The surface this binder covers on a Dyadobacter gamma-glutamylcyclotransferase is made mostly of loops and short stretches of helix. It offers a proline and several aromatic rings to pack against, along with acidic side chains that can pair with positive charges. The binder is a 68-residue miniprotein with three helices.

Target sequence: MTSDAVFLFTYGTLMQGFSNPFAQRLHTLSTFEGKGSFPGTLYKIDWYPGAVYDTENQNRIYGEVYKIMVPEILFPELDEYEDVFEDEEKSLYMRKIIPVLMNNGVLIDCWTYIYNQDITNIEIIKSGDFRHANF

Starting binder: RISYRSIMREVMELLRDGKLSEEEIRRLASERFREYLRSRGVDDPEYIEEMFDAMYDSAREHADLLRR

Structure prediction before any mutation:
């Protein structure tokens, strides 16, 4: 089997249960693989969260993994939603490959939108779980 | 540049403020979200309407996320 499979890990407003059209596009153009996590800190940016990846962090960020059927169609749309620009310094998020630990114990390399702006004095979501956080 | 996230914040704040009727907020949101869609090259009127409905409904749902 070739390793052409493309995965997305999402921890915010793209998860199941969110009705915005970008979440709907993701769910239509992918299959749900399962839940997973990676080490890092989850921040309450605004009405949406932002993750900072940190392999040394005892805290984890929890989310969902999707297998993407048509990344050449979906990722340009999601990059627009996540304000990923050619000028990296101005980008709200950057799409990075992160090793995600699936709940079944398997590591899967997933594309993930990592927050790319200053987090000084931004409130932390201590649970690492946006779905169950009370904002 | 028109940002989806900034329009969402504007609409959510109007919904939470309570000074405008939902009908007025929906009209304002329609102008803003349709401008966003057209700026991205979305030209199909039927699709634009479908997308707007989803975007507006999402703004109402997310307004509670700003209440804490």
């Amino acid at each position: 089997m070739t390793s052409d499979a493309v995965f997305l890990f999402t921890y915010g407003t793209l998860m199941q249960g969110f009705s915005n059209p970008f979440a709907q596009r993701l769910h239509t153009l992918s299959t749900f693989e399962g839940k997973g996590s990676f080490p890092g800190t989850l921040y309450k940016i605004d009405w949406y969260p932002g993750a900072v990846y940190d392999t040394e962090n005892q805290n984890r960020i929890y989310g969902e993994v999707y297998k993407i059927m048509v990344p050449e169609i979906l990722f340009p749309e999601l990059d627009e939603y996540e304000d990923v620009f050619e000028d990296e310094e101005k980008s709200l998020y950057m799409r990075k490959i992160i090793p995600v630990l699936m709940n079944n114990g398997v590591l899967i390399d997933c594309w993930t939108y990592i927050y790319n702006q200053d987090i000084t004095n931004i409130e932390i979501i201590k649970s690492g779980d946006f779905r169950h956080a009370n904002f | 540049r028109i940002s989806y996230r900034s329009i969402m914040r504007e609409v959510m704040e109007l919904l939470r403020d309570g000074k405008l009727s939902e009908e007025e907020i929906r009209r304002l949101a329609s102008e803003r979200f349709r401008e966003y869609l057209r700026s991205r090259g979305v030209d199909d009127p039927e699709y634009i309407e479908e997308m707007f409905d989803a975007m507006y409904d999402s703004a109402r749902e997310h307004a509670d996320l700003l209440r804490r």

The binder's first helix lies against the target's Phe22, Trp47, Tyr48 and Tyr81, and reaches the acids Asp46 and Glu82. Its second helix meets target Glu80, and its third runs past target Ser19, Asn20 and Pro21.

All structures and outcomes here are computed predictions, with no binding measurements behind them. Each mutant is built on the baseline, the best design so far, and compared with it.

## Lysine at position 5

The first mutant has lysine in place of Arg5, in helix 1. The arginine rests against the target's Trp47, Tyr48, Tyr81 and Leu92, hydrogen-bonds to the Tyr81 backbone and forms a salt bridge with Glu82.

The mutation is predicted to stabilize the complex, and it joins the baseline. Lysine keeps the salt bridge and most of the packing, trading the Tyr81 contacts for a backbone hydrogen bond with Trp47. Its smaller charged tip may fit more easily among the rings.

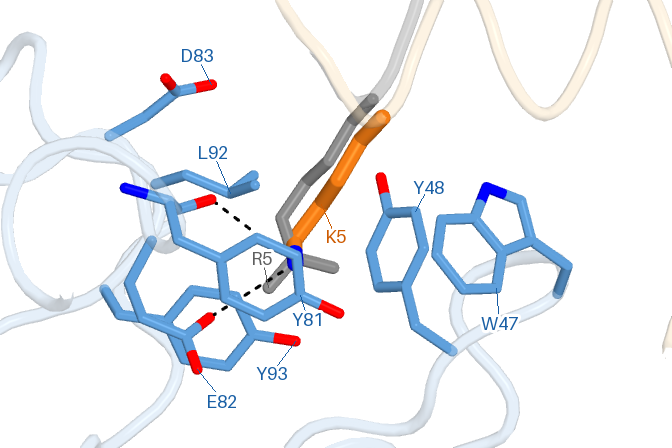
Lysine in place of Arg5 near target Trp47, Tyr48 and Glu82, with the old side chain gray, the new one orange and target residues blue. In every panel, a dashed line is a polar contact in that particular model; the discussion ignores those that don't recur across predictions.

## Phenylalanine at position 4

Next comes phenylalanine in place of Tyr4, a helix 1 residue touching the target's Phe22, Trp47 and Tyr81.

This is predicted to stabilize the complex greatly, and Phe4 is carried forward. The new ring sits against target Pro21, Phe22 and Tyr81, while binder Lys5 also gains contact with Tyr81. Removing the hydroxyl probably spares the cost of burying a polar group in a greasy patch.

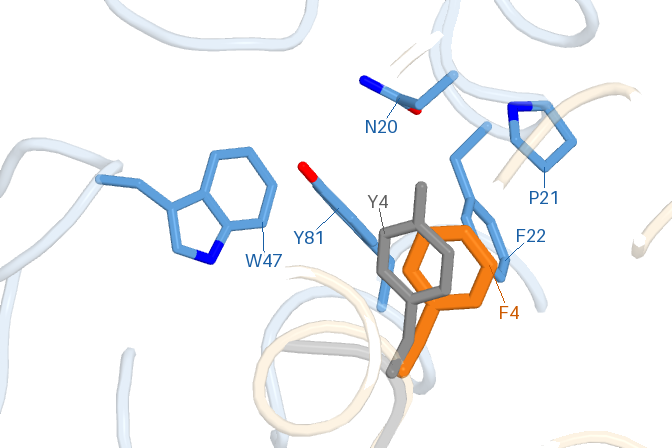
Phenylalanine in place of Tyr4, with target Pro21, Phe22, Trp47 and Tyr81.

## Methionine at position 66

Near the end of helix 3, methionine goes in place of Leu66, which only grazes the target's Asp46 and Trp47.

The prediction is a less stable complex, so leucine stays. Methionine merely brushes target Trp47 and Phe135, and the binder's neighboring Leu65 comes away from target Trp47 and Phe130. The flexible chain seems to disturb local packing while adding little.

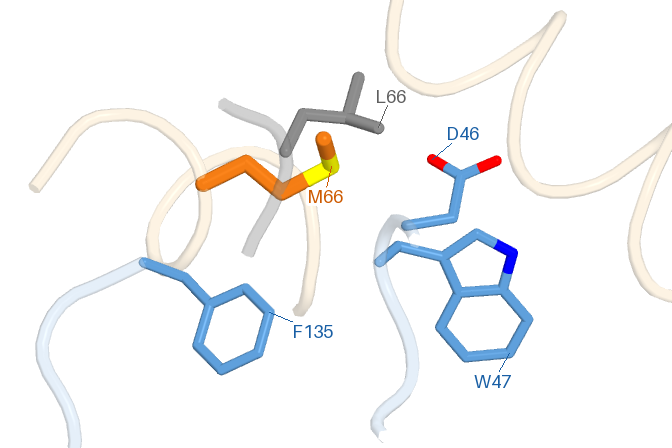
Methionine in place of Leu66, beside target Asp46, Trp47 and Phe135.

## Lysine at 9, phenylalanine at 65

This mutant combines lysine in place of Arg9 with phenylalanine in place of Leu65. In helix 1, Arg9 forms a salt bridge with target Asp46. In helix 3, Leu65 touches target Trp47 and Phe130 and makes a backbone hydrogen bond with Lys44.

Together they are predicted to destabilize the complex, and the pair is dropped. Lys9 holds the salt bridge, but Phe65 finds no lasting contact. Either mutation could be responsible.

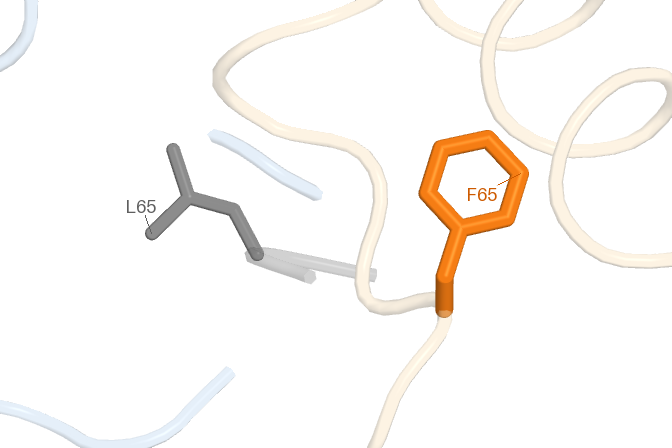
Phenylalanine in place of Leu65, with the old binder overlaid on the new pose and no target residue near enough to draw.

## Glutamate at position 40

Glutamate in place of Arg40 reverses a charge in helix 2, where the arginine leans on target Glu80 and forms a salt bridge with it.

The reversal is predicted to destabilize the complex and is not kept. Two negative side chains now sit close together, so repulsion has probably replaced attraction.

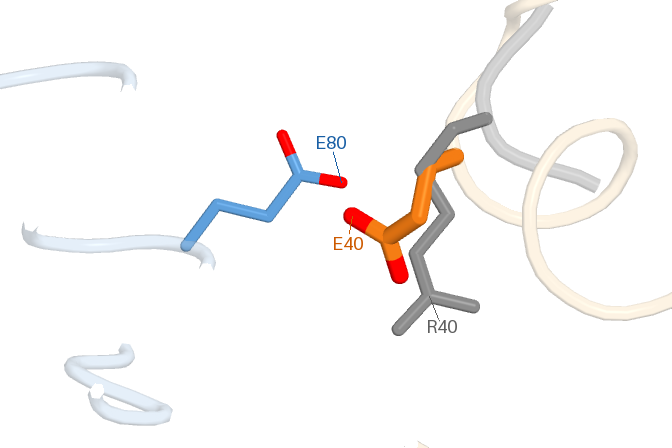
Glutamate in place of Arg40, next to target Glu80.

## Lysine at position 9

Here lysine in place of Arg9 appears alone, changing the binder's partner for target Asp46.

The complex is predicted to be less stable, and Arg9 remains. Lysine makes the same kinds of contact with Asp46, so the local picture offers little explanation. Farther off, binder Leu65 loses its packing against target Trp47 and Phe130, which may reflect a shift in how the binder sits.

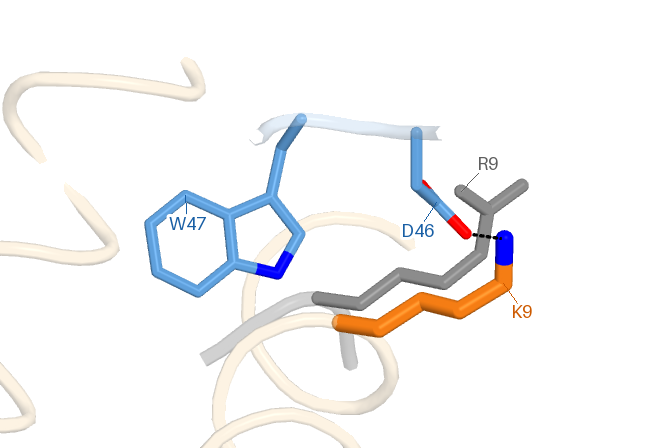
Lysine in place of Arg9, with target Asp46 and Trp47.

## Asparagine at 1, phenylalanine at 65

Asparagine in place of Arg1 now accompanies phenylalanine in place of Leu65. From the binder's opening loop, Arg1 pairs with target Asp83 and touches Phe85, while Leu65 lies against target Trp47 and Phe130.

This combination is predicted to destabilize the complex, leaving the baseline unchanged. Phe65 reaches target Phe18 and Trp47, but Asn1 has no consistent partner. The lost salt bridge is a plausible cause, though the mutation at position 1 is not tested alone.

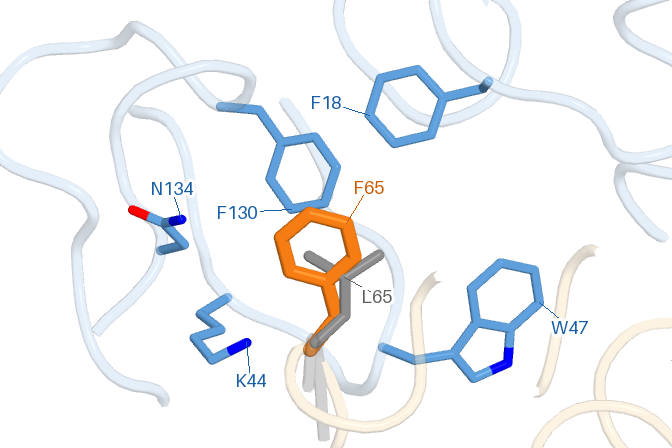
Phenylalanine in place of Leu65, among target Phe18, Lys44, Trp47 and Phe130.

## Methionine at position 4

Methionine in place of Phe4 replaces the ring that sits against the target's Pro21, Phe22 and Tyr81.

The swap is predicted to destabilize the complex, so Phe4 stays. Methionine touches the same residues, but binder Lys5 loses target Leu92, and binder Tyr36 loses its hydrogen bond to target Glu80. A rigid ring may brace the surrounding interface better than a flexible chain.

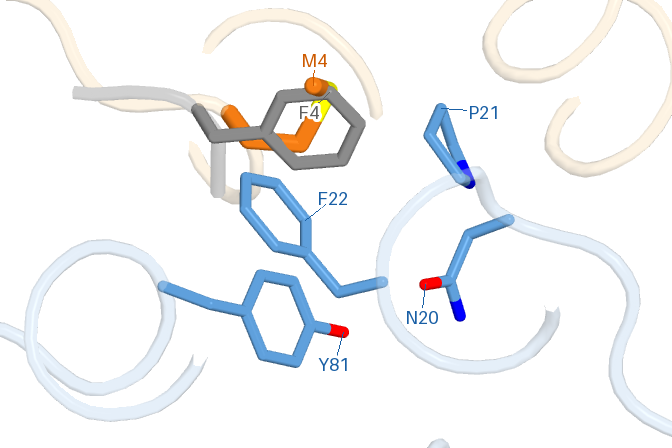
Methionine in place of Phe4, against target Pro21, Phe22 and Tyr81.

## Valine at 63, phenylalanine at 65

Both mutations lie in helix 3: valine in place of Ala63, which has no regular contact with the target, and phenylalanine in place of Leu65, which touches target Trp47 and Phe130.

The pair is predicted to stabilize the complex, and both enter the baseline. Phe65 settles against target Phe18, Phe130 and Arg131, while binder His62 packs against target Trp47 and hydrogen-bonds to its backbone. Val63 stays clear of the target. It may help position the helix, since Phe65 fares worse in its other pairings, but neither mutation can be credited alone.

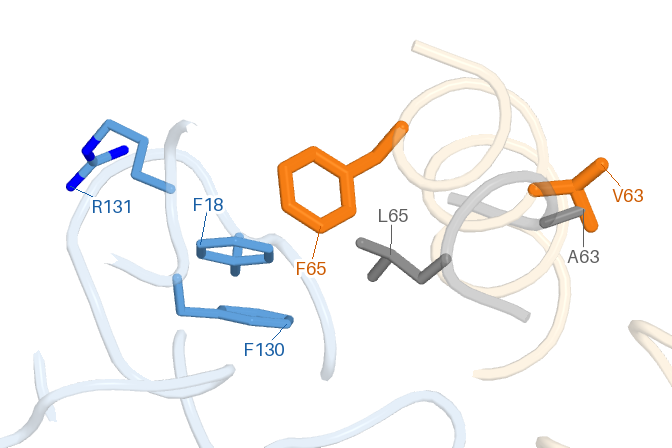
Valine in place of Ala63 and phenylalanine in place of Leu65, with target Phe18, Phe130 and Arg131 and the old binder overlaid on the new pose.

## Isoleucine at 4, leucine at 8

Helix 1 receives isoleucine in place of Phe4 and leucine in place of Met8. The phenylalanine contacts target Pro21, Phe22 and Tyr81, and the methionine contacts target Trp47.

A destabilized complex is predicted, and neither mutation is kept. Leu8 still meets Trp47, but Ile4 misses Pro21, and binder Arg1 loses a salt bridge with target Glu80. Isoleucine may cover the patch less fully than a ring, although Leu8 could share the blame.

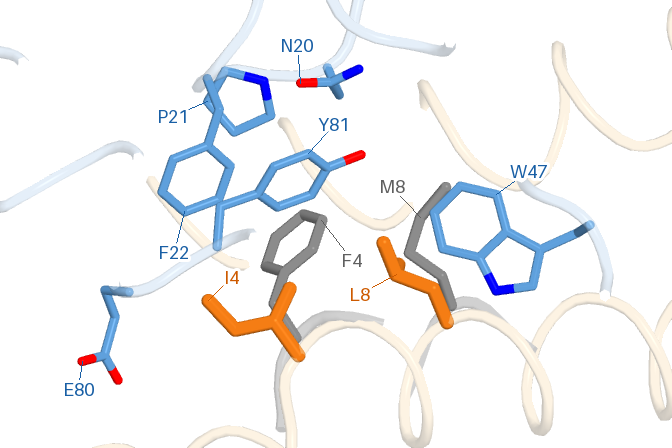
Isoleucine in place of Phe4 and leucine in place of Met8, with target Pro21, Phe22, Trp47 and Tyr81.

## Tyrosine at position 62

This mutant carries tyrosine in place of His62. From helix 3, the histidine touches target Phe18, Trp47 and Phe130 and hydrogen-bonds to the Trp47 backbone.

Tyrosine is predicted to destabilize the complex, so histidine is retained. The larger ring makes new hydrogen bonds to target Asn20 but gives up Phe130 and the bond to Trp47. The compact histidine apparently suits this space better.

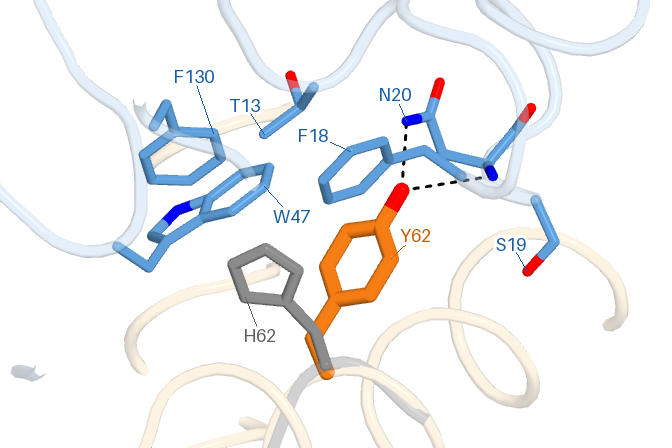
Tyrosine in place of His62, near target Phe18, Asn20, Trp47 and Phe130.

## Arginine at position 30

Arginine in place of Ser30 adds a charge at a helix 2 position with no sustained target contact.

Predicted stability is about the same, and the baseline keeps serine. Arginine finds no partner either, presumably because it lies too far from the target's acids.

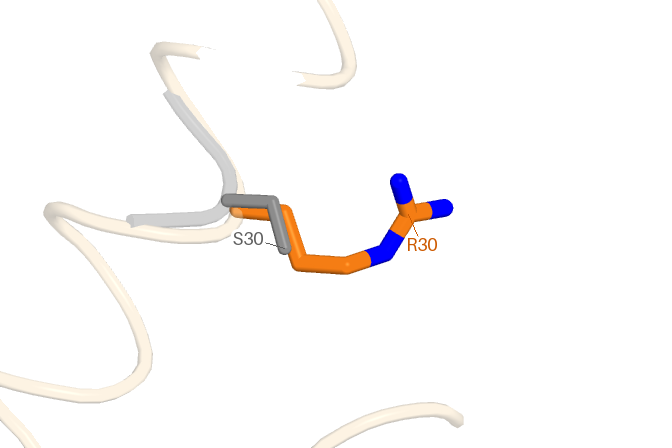
Arginine in place of Ser30, with no target residue close enough to show.

## Lysine at position 4

Lysine in place of Phe4 puts a charged chain where the ring meets target Pro21, Phe22 and Tyr81.

This is predicted to destabilize the complex severely and is discarded. Lysine keeps Phe22 but leaves Pro21 and Tyr81, forming a salt bridge with target Glu80, while binder Arg1 and Arg40 lose theirs to that acid. It probably both uncovers the hydrophobic patch and competes with existing charge pairs.

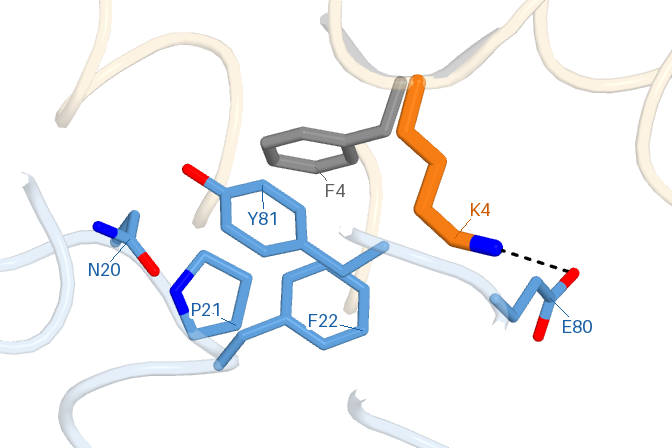
Lysine in place of Phe4, with target Pro21, Phe22, Glu80 and Tyr81.

## Proline at position 54

Within helix 3, proline goes in place of Ala54, whose methyl group rests on target Pro21.

A large loss of stability is predicted for the complex, and alanine stays. Pro54 only skims target Ser19, Pro21 and Gln24, and binder Phe4 also loses Pro21. Proline cannot donate a backbone hydrogen bond, so it likely distorts the helix where it meets the target.

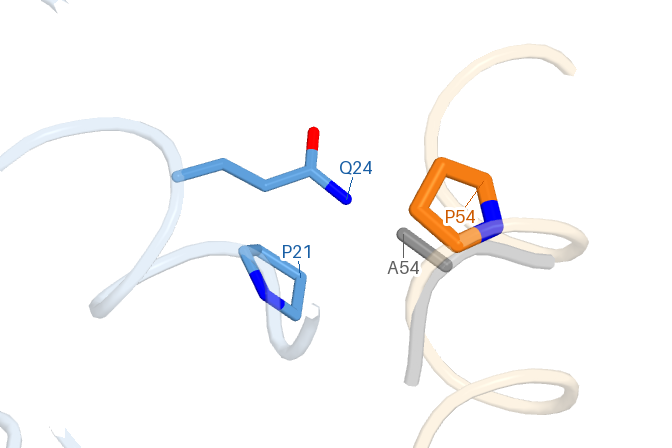
Proline in place of Ala54, beside target Pro21 and Gln24.

## Threonine at position 3

Threonine in place of Ser3 adds a methyl group in the opening loop, where serine makes only glancing contact with target Asp83.

The mutation is predicted to leave stability essentially unchanged and is not carried forward. Threonine does pack against Asp83, but this extra contact appears to be worth little.

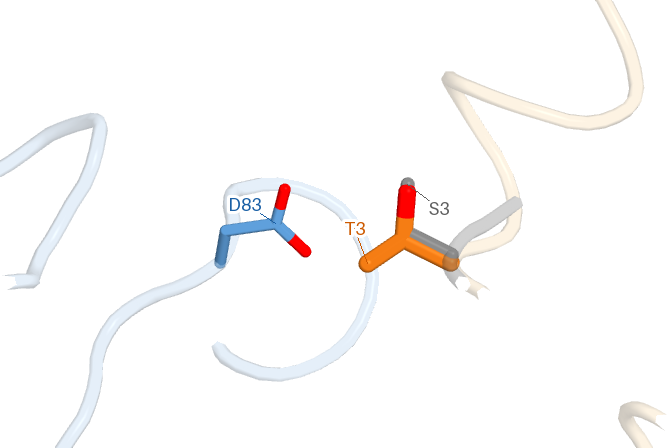
Threonine in place of Ser3, next to target Asp83.

## Asparagine at position 36

In helix 2, asparagine goes in place of Tyr36, which hydrogen-bonds to target Glu80.

The change is predicted to destabilize the complex sharply, so Tyr36 remains. Asn36 makes no steady contact, and the binder's Arg1, Phe4 and His62 lose the target's Phe85, Pro21 and Phe18, respectively. Such scattered losses suggest that tyrosine supports the binder's shape or placement as well as supplying a hydrogen bond.

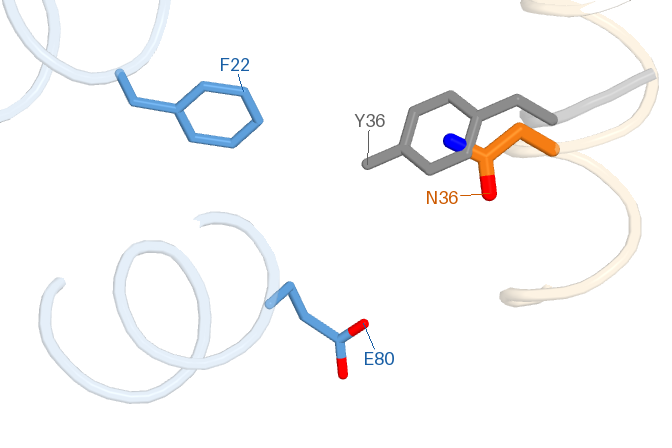
Asparagine in place of Tyr36, with target Phe22 and Glu80.

## What this target wants

The best design carries Phe4, Lys5, Val63 and Phe65, and is predicted to form a far more stable complex than the starting binder, with a confidently modelled interface.

Final binder: RISFKSIMREVMELLRDGKLSEEEIRRLASERFREYLRSRGVDDPEYIEEMFDAMYDSAREHVDFLRR

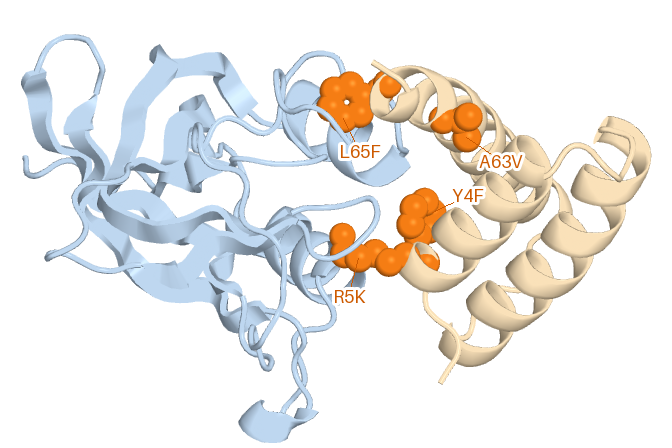
The whole final complex, with the target pale blue, the binder pale orange and the side chains that differ from the start as orange spheres.

The predictions favor a plain aromatic ring at binder position 4, against the target's Pro21, Phe22 and Tyr81. Next door, they favor lysine at 5, lying along target Trp47 and Tyr48 and pairing with Glu82. Binder Met8 and Met12 add hydrophobic cover for Trp47. For the other acids, the preferred partners are arginine at 9 for target Asp46, and tyrosine at 36 and arginine at 40 for target Glu80, probably helped by binder Arg1.

Along helix 3, the predictions favor a small, helix-friendly alanine at 54, histidine at 62 and leucine at 66. Phenylalanine at 65, against target Phe18 and Phe130, comes out ahead only in the pairing with valine at 63.

They argue against a charge or the loss of the ring at position 4, an acid facing target Glu80, a short polar residue at 36 and proline at 54. A new hydrogen bond or salt bridge is no guarantee of a predicted gain when it displaces contacts the binder already makes.